A binder for this site on a bacterial PIN domain-containing protein faces a mixed chemical problem. The largely helical surface offers alanines, larger aliphatic side chains and tryptophans to bury, but charged residues and loops lie among them, and polar groups stripped of water generally need new partners.

The target sequence is: MPPDSVLYWDSSAVLSALVKDRHSDQAWESARKKAYHLISSLVVAEVHAVLNRMNREGYLADILVKAALEAFSQGPWRLVRLDPLPSDIASLARKWPLRGADLWHLALAVRLKQDLPELGLLTFDRRLNAAAWGEGLWLSVGDGSVGR

The starting design, an 85-residue minibinder, is: MKEEELFEILEKAFKRLAGDFSEEEQKEVKELMKDAKESGSWLYYLILYYAIKVLGDKYGSDSSDFDELLEIIFELMQKAWEKRI

Modelled complex:
């Protein structure tokens, strides 16, 4: 039976599922959902970069970095090979005060929603979450956003 | 077998091997085991699975004791998967 929902994950949300932090409970609950779990190539790059940086800086033990990267590759996430539209990026940038990577995530999620009306954006960044809510990308039930 | 019984078996199996690991590795795996149990997340059991696999590669990839650990973790992961929302 196909899943009822679609979650697009930003990089910080994926990292919270792989490395314990204050958002990990919510990330783990989301990863357990029977849903399509989507990520972009930007997420792949950022997850690898952050985990290796944490290891080099002594914040994450070698065994945990290796385990997290294997779990990332074997986890529920499916890579979407699609870019945001430049016109979406331009219009969303005028509307929302976001950093470049957050803008990328938002614009891609907006594009994906055109074909996947049930899609919500999963992020723990307050600015990106507010923008996602404003663009109709809230998660469908009782998560971290108002389901409207 | 019940999840609680499997986790007790996991802890005992890990204790038999823990002497081979550094103190830091022992601590990290114990914390990971606790986090996996408390979260109930199949994904966190997957992370635990690969942590043990990394240790097996480092200290004895052909040991039946490591294979036993991996099998127990895999069963726990499957049970957690079956409980997903």
């Amino acid at each position: 039976m196909p899943p009822d929902s679609v979650l697009y994950w930003d990089s910080s949300a994926v990292l919270s599922a792989l490395v314990k932090d204050r958002h990990s409970d919510q990330a783990w609950e989301s990863a357990r959902k029977k849903a399509y779990h989507l990520i972009s190539s930007l997420v792949v790059a950022e997850v690898h970069a952050v985990l290796n940086r944490m290891n080099r800086e002594g914040y994450l033990a070698d065994i945990l970095v290796k385990a997290a990267l294997e779990a990332f590759s074997q986890g529920p996430w499916r890579l979407v090979r699609l870019d945001p539209l430049p016109s979406d990026i331009a219009s969303l940038a005028r509307k929302w005060p976001l950093r470049g990577a957050d803008l990328w995530h938002l614009a891609l999620a907006v594009r994906l929603k055109q074909d996947l009306p049930e899609l919500g954006l999963l992020t723990f960044d307050r600015r990106l979450n507010a923008a996602a809510w404003g663009e109709g990308l809230w998660l469908s039930v009782g998560d971290g956003s108002v389901g409207r | 077998m019940k999840e609680e019984e499997l986790f007790e078996i996991l802890e005992k199996a890990f204790k038999r091997l823990a002497g081979d690991f550094s103190e830091e590795e022992q601590k990290e795996v114990k914390e990971l085991m606790k986090d996996a149990k408390e979260s109930g997340s199949w994904l966190y059991y997957l992370i635990l699975y690969y942590a043990i696999k990394v240790l097996g590669d480092k200290y004895g990839s052909d040991s039946s004791d490591f294979d036993e650990l991996l099998e127990i973790i895999f069963e726990l992961m499957q049970k957690a998967w079956e409980k997903r929302i």

All structures and binding outcomes here are computational estimates, and none has been measured. Initially, binder helix 3 lies against target residues including L18, I63, A67 and A71, while helix 2 reaches target K20, W28 and A61. Each mutant is built on, and compared with, the best design so far, called the reference. Substitutions always refer to the binder.

## Mutant 1: L46H

With L46H, the binder likely ranks below the reference, here the starting design. The helix 3 leucine rests against target A71 and Q74, whereas the mutant cannot be placed reliably. A polar imidazole is probably a poorer partner for the alanine methyl group, and leucine is retained.

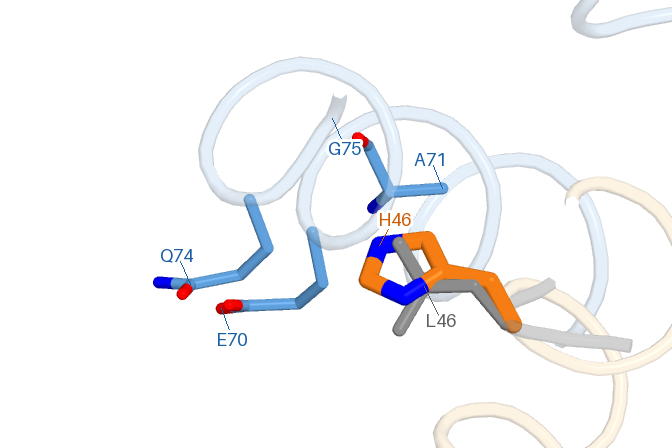
L46H overlaid on the earlier pose near target E70, A71, Q74 and G75, with the old side chain gray, the new one orange and target residues blue. Throughout, dashed lines are the polar contacts of just the one model drawn; a bond that most other predictions lack is treated as absent in the text.

## Mutant 2: S41E

S41E is predicted to improve binding. The serine, in the loop before helix 3, touches target W28; glutamate keeps that contact and adds a salt bridge to target R32. Binder Y44 also gains a hydrogen bond to the backbone of target K20, while target R32 loses its backbone hydrogen bond with binder S39 and its packing with binder W42. The gains apparently outweigh the losses, and this mutant becomes the reference.

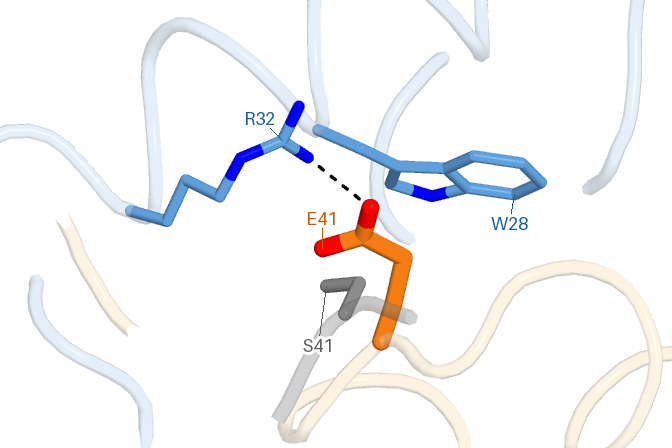
S41E beside target W28 and R32.

## Mutant 3: L55Y/I85Q

The L55Y/I85Q mutant is expected to bind far less tightly than the reference. Binder L55, in helix 3, meets target I63, while the terminal I85 only grazes target R32 and K34. No dependable pose emerges. Tyrosine may be too bulky beside target I63, but the two effects cannot be separated, and neither substitution is kept.

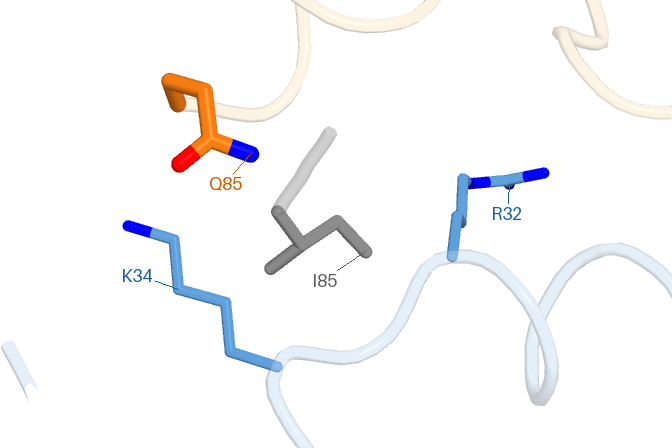
I85Q overlaid on the earlier pose, with target R32 and K34.

## Mutant 4: V29L/Y44K/V54Q

With V29L/Y44K/V54Q, the binder likely falls far below the reference. Beforehand, binder V29 brushes target I63, V54 covers target I63 and K66, and Y44 contacts target W28 and the K20 backbone. The new contacts are uncertain. A lysine near target K20 could be repelled, although any of the three substitutions may contribute, and all are discarded.

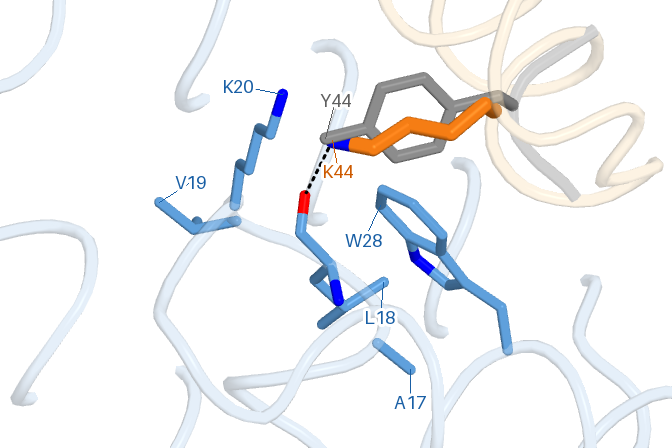
Y44K among target A17, L18, V19, K20 and W28.

## Mutant 5: E24I/E28F/R84D

E24I/E28F/R84D is predicted to weaken binding and is not adopted. In helix 2, binder E24 skims target A61 and E28 lies against target A61 and L64; in helix 4, R84 rests on target R32. The mutant has no trustworthy pose, so crowding by the phenylalanine is only one possible explanation.

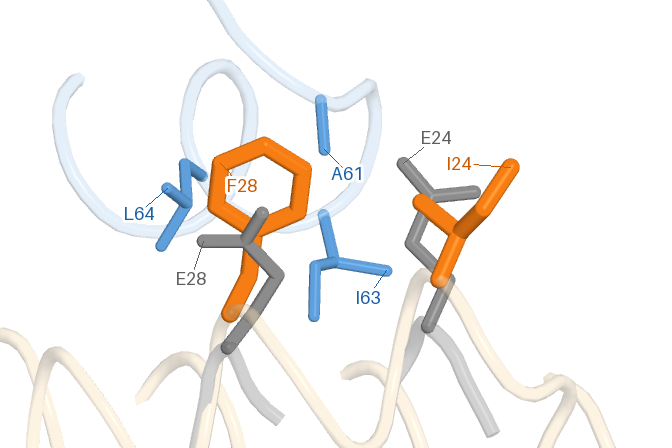
E28F and E24I near target A61, I63 and L64.

## Mutant 6: D35L/E41R

The D35L/E41R mutant is expected to bind much more weakly than the reference, which stands. Binder D35 and E41 form salt bridges with target K20 and R32, respectively. Although the mutant cannot be positioned with confidence, removing both carboxylates and bringing arginine toward target R32 plausibly spoils the charge complementarity.

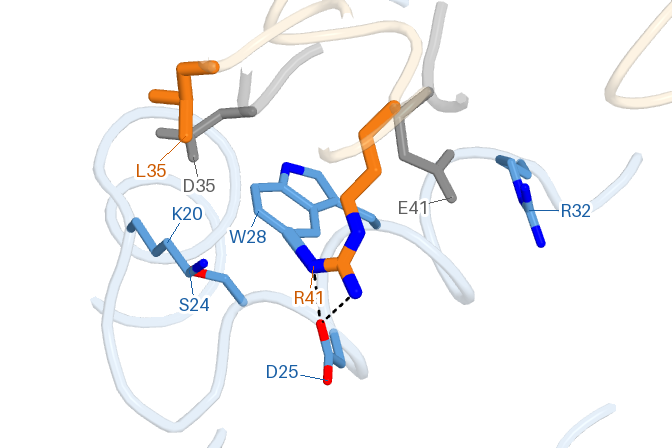
E41R and D35L with target K20, D25, W28 and R32.

## Mutant 7: E41A/L43A

With E41A/L43A, the binder likely ranks far beneath the reference, and both substitutions are dropped. Alanine cannot reproduce the salt bridge from binder E41 to target R32, and it shortens binder L43, which lightly touches target A17, P76 and W77. Lost charge and lost nonpolar surface may both matter, but no reliable structure distinguishes them.

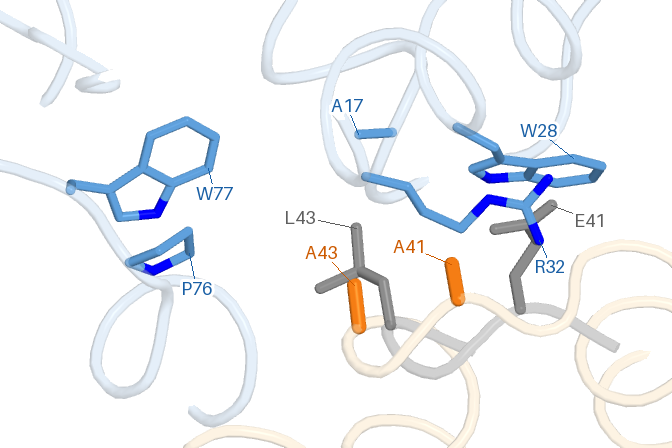
E41A and L43A with target A17, W28, R32, P76 and W77.

## Mutant 8: E24D/A51P/R84K

E24D/A51P/R84K is predicted to weaken binding greatly and is set aside. The original residues lie by target A61, I63 and R32, respectively; the new arrangement is unresolved. Two substitutions conserve charge, so suspicion falls on proline, which removes a backbone hydrogen bond donor within helix 3, though its effect is not isolated.

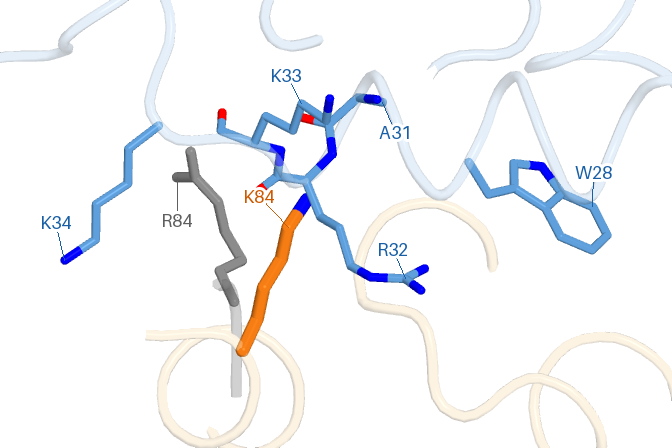
R84K overlaid on the earlier pose near target A31, R32, K33 and K34.

## Mutant 9: E24D/E41H/L46I

The E24D/E41H/L46I mutant is expected to bind less tightly than the reference and is not retained. Its contacts cannot be assigned. Mostly neutral histidine would replace the charged partner of target R32, β-branched isoleucine might fit target A71 and Q74 less well, and aspartate would have less reach toward target A61.

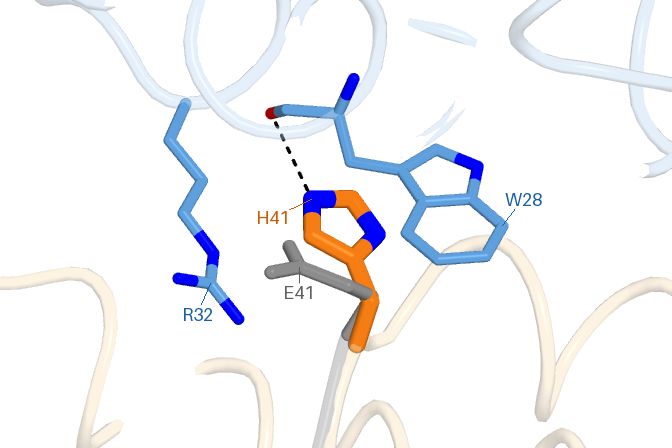
E41H beside target W28 and R32.

## Mutant 10: A51K

With A51K alone, the binder likely ranks far below the reference. The alanine methyl group sits against target I63, and the lysine mutant yields no credible pose. This part of helix 3 probably approaches the target too closely for a long, charged side chain, and alanine stays.

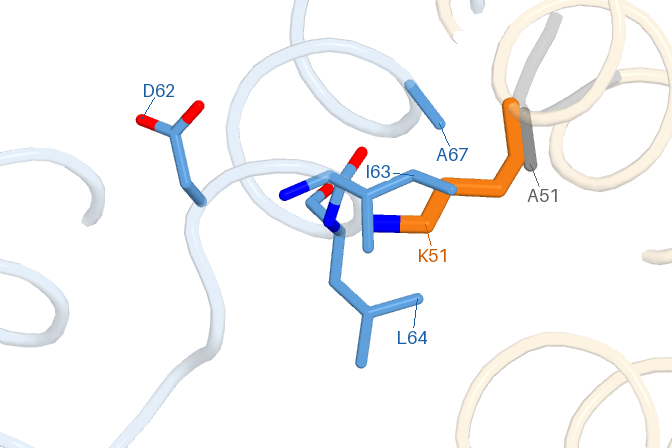
A51K overlaid on the earlier pose, with target D62, I63, L64 and A67.

## Mutant 11: E41P/Y44A/L55I

E41P/Y44A/L55I sharply weakens predicted binding, leaving the reference unchanged. Binder E41 and Y44 both touch target W28 and make polar contacts with target R32 and K20, respectively, while binder L55 meets target I63. Losing the salt bridge, stiffening the loop and altering the packing could each contribute; the modelled complex is too uncertain to say.

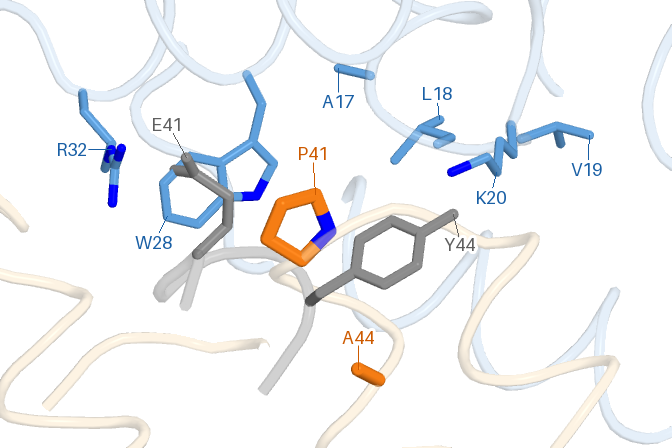
Y44A and E41P near target L18, K20, W28 and R32.

## Mutant 12: E28Y/S39I/E41Q

The E28Y/S39I/E41Q mutant is expected to bind far less tightly than the reference and is discarded. Binder E28 contacts target A61 and L64, and binder S39 contacts target W28; both replacements add bulk. Glutamine keeps roughly the shape of binder E41 without its charge. With no secure pose, crowding and a lost salt bridge remain conjectures.

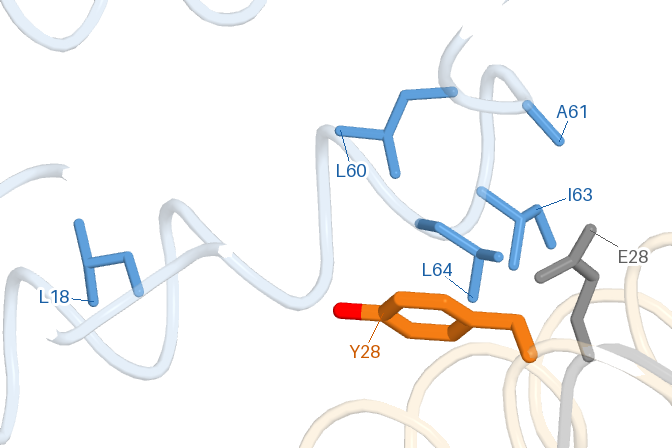
E28Y among target L18, L60, A61, I63 and L64.

## Mutant 13: L32A/E41Q/W42E

With L32A/E41Q/W42E, the binder likely trails the reference by a wide margin and is not carried forward. Binder L32 has only marginal contact with target L64, but W42 lies on target G75 and P76. The mutant's placement is unclear. Glutamate would poorly replace a flat indole on that loop, possibly compounding the loss of charge opposite target R32.

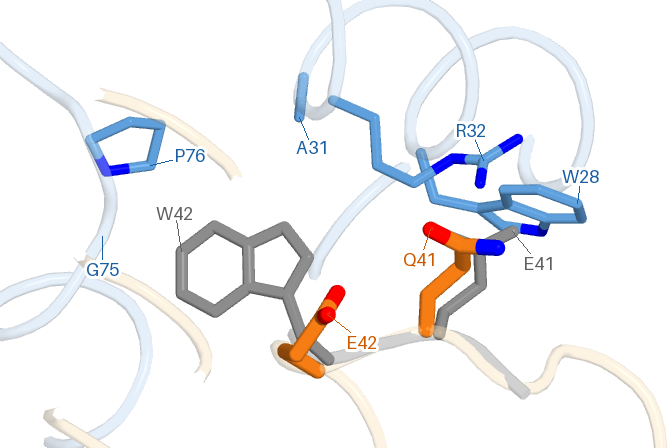
E41Q and W42E with target W28, R32, G75 and P76.

## Mutant 14: E38R

E38R is predicted to weaken binding, so glutamate remains. This helix 2 residue has no persistent target contact, but arginine brings positive charge close to target K20. Binder Y44 loses its hydrogen bond to that lysine's backbone, although binder E41 gains packing against target R32. Repulsion is the likely cause, suggesting that charge matters even at the interface rim.

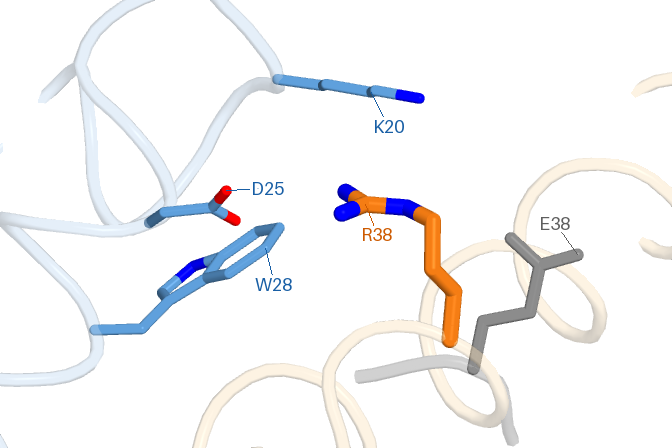
E38R near target K20, D25 and W28.

## Mutant 15: E24Q/E28Q/Y50H

The E24Q/E28Q/Y50H mutant is expected to bind far more tightly than the reference, which it replaces. Where the glutamates merely touched the target, binder Q24 hydrogen bonds to the backbone of target G58 and rests on A61, while binder Q28 hydrogen bonds to the backbone of target Y59 and A61 and lies against L60 and L64. An amide can donate as well as accept hydrogen bonds, which probably suits this loop better than a carboxylate does.

Binder H50 preserves the tyrosine's packing with target A67 and E70 and now hydrogen bonds to target Q74. Binder I47 also gains contact with target A68. The improvement cannot be assigned to any one substitution.

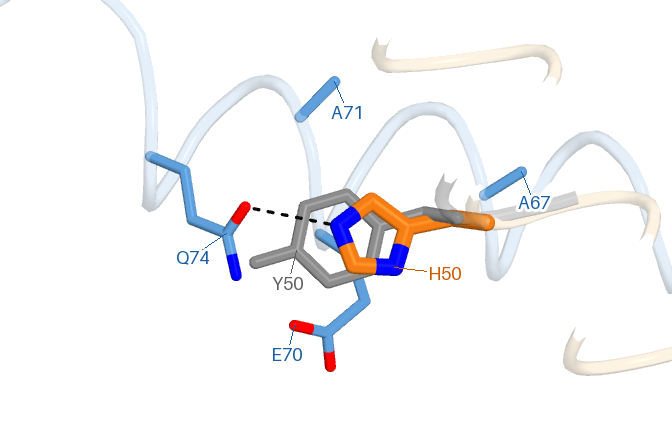
Y50H with target A67, E70, A71 and Q74.

## Mutant 16: Y44P/V54H

With Y44P/V54H, the binder likely ranks above the reference, and both substitutions are carried forward. Proline gives up the tyrosine's contacts with target K20 but still touches target W28, which binder D35 and L43 now also reach. Histidine, like valine, covers target I63 and K66, while binder I47 loses target A68. Proline is often tolerated in a helix's first turn, and closer packing around target W28 may help, but neither substitution is tested alone.

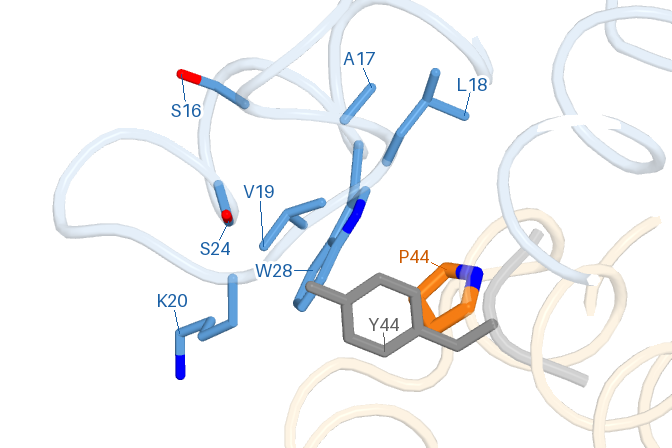
Y44P near target A17, L18, K20, S24 and W28.

## Mutant 17: D62N/W81E

D62N/W81E has essentially no effect on predicted binding. Neither binder position, 62 in a loop or 81 in helix 4, maintains contact with the target before or after substitution, which is consistent with this result. The reference is kept.

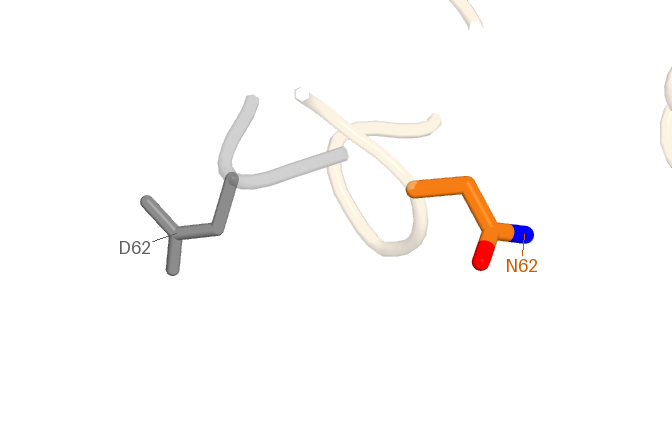
D62N, with the old binder overlaid on the new pose and no target residue close enough to draw.

## The resulting design

The best design is mutant 16, which carries E24Q/E28Q/S41E/Y44P/Y50H/V54H. Its interface is modelled with confidence, and it is predicted to bind far better than the starting design.

Its sequence is: MKEEELFEILEKAFKRLAGDFSEQEQKQVKELMKDAKESGEWLPYLILYHAIKHLGDKYGSDSSDFDELLEIIFELMQKAWEKRI

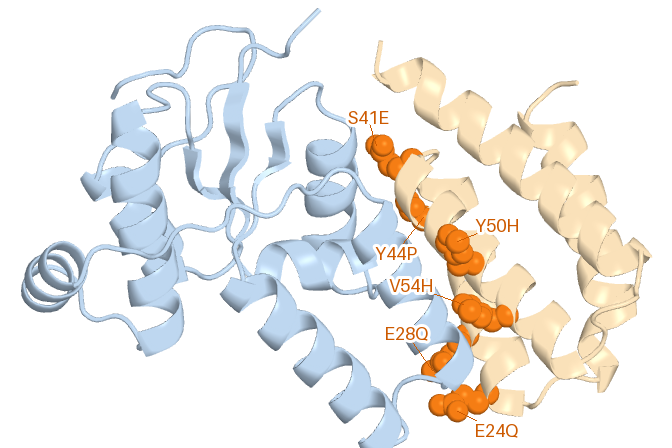
The whole final complex, with the target pale blue, the binder pale orange and side chains that differ from the start as orange spheres.

The predictions favor a nonpolar center on binder helix 3: W42 against target G75 and P76, L43 against target A17, W28 and W77, L46 and I47 around target A71, and L55 against target I63. Position 51 appears to need a small, helix-compatible residue. Histidine is accommodated at binder positions 50 and 54, and position 44 need not be aromatic, since proline serves beside target W28.

Around this center, the predictions favor matched polar groups: carboxylates at binder positions 35 and 41 for target K20 and R32, and glutamines at 24 and 28 for the target backbone from G58 to A61. Binder R84 adds hydrogen bonds to the backbone of target R32 and K33. Single substitutions argue against histidine at binder position 46, lysine at 51 and arginine at 38. Combined substitutions argue, less decisively, against aromatic residues at 28, proline at 51 and removal of the acidic partners of target K20 and R32.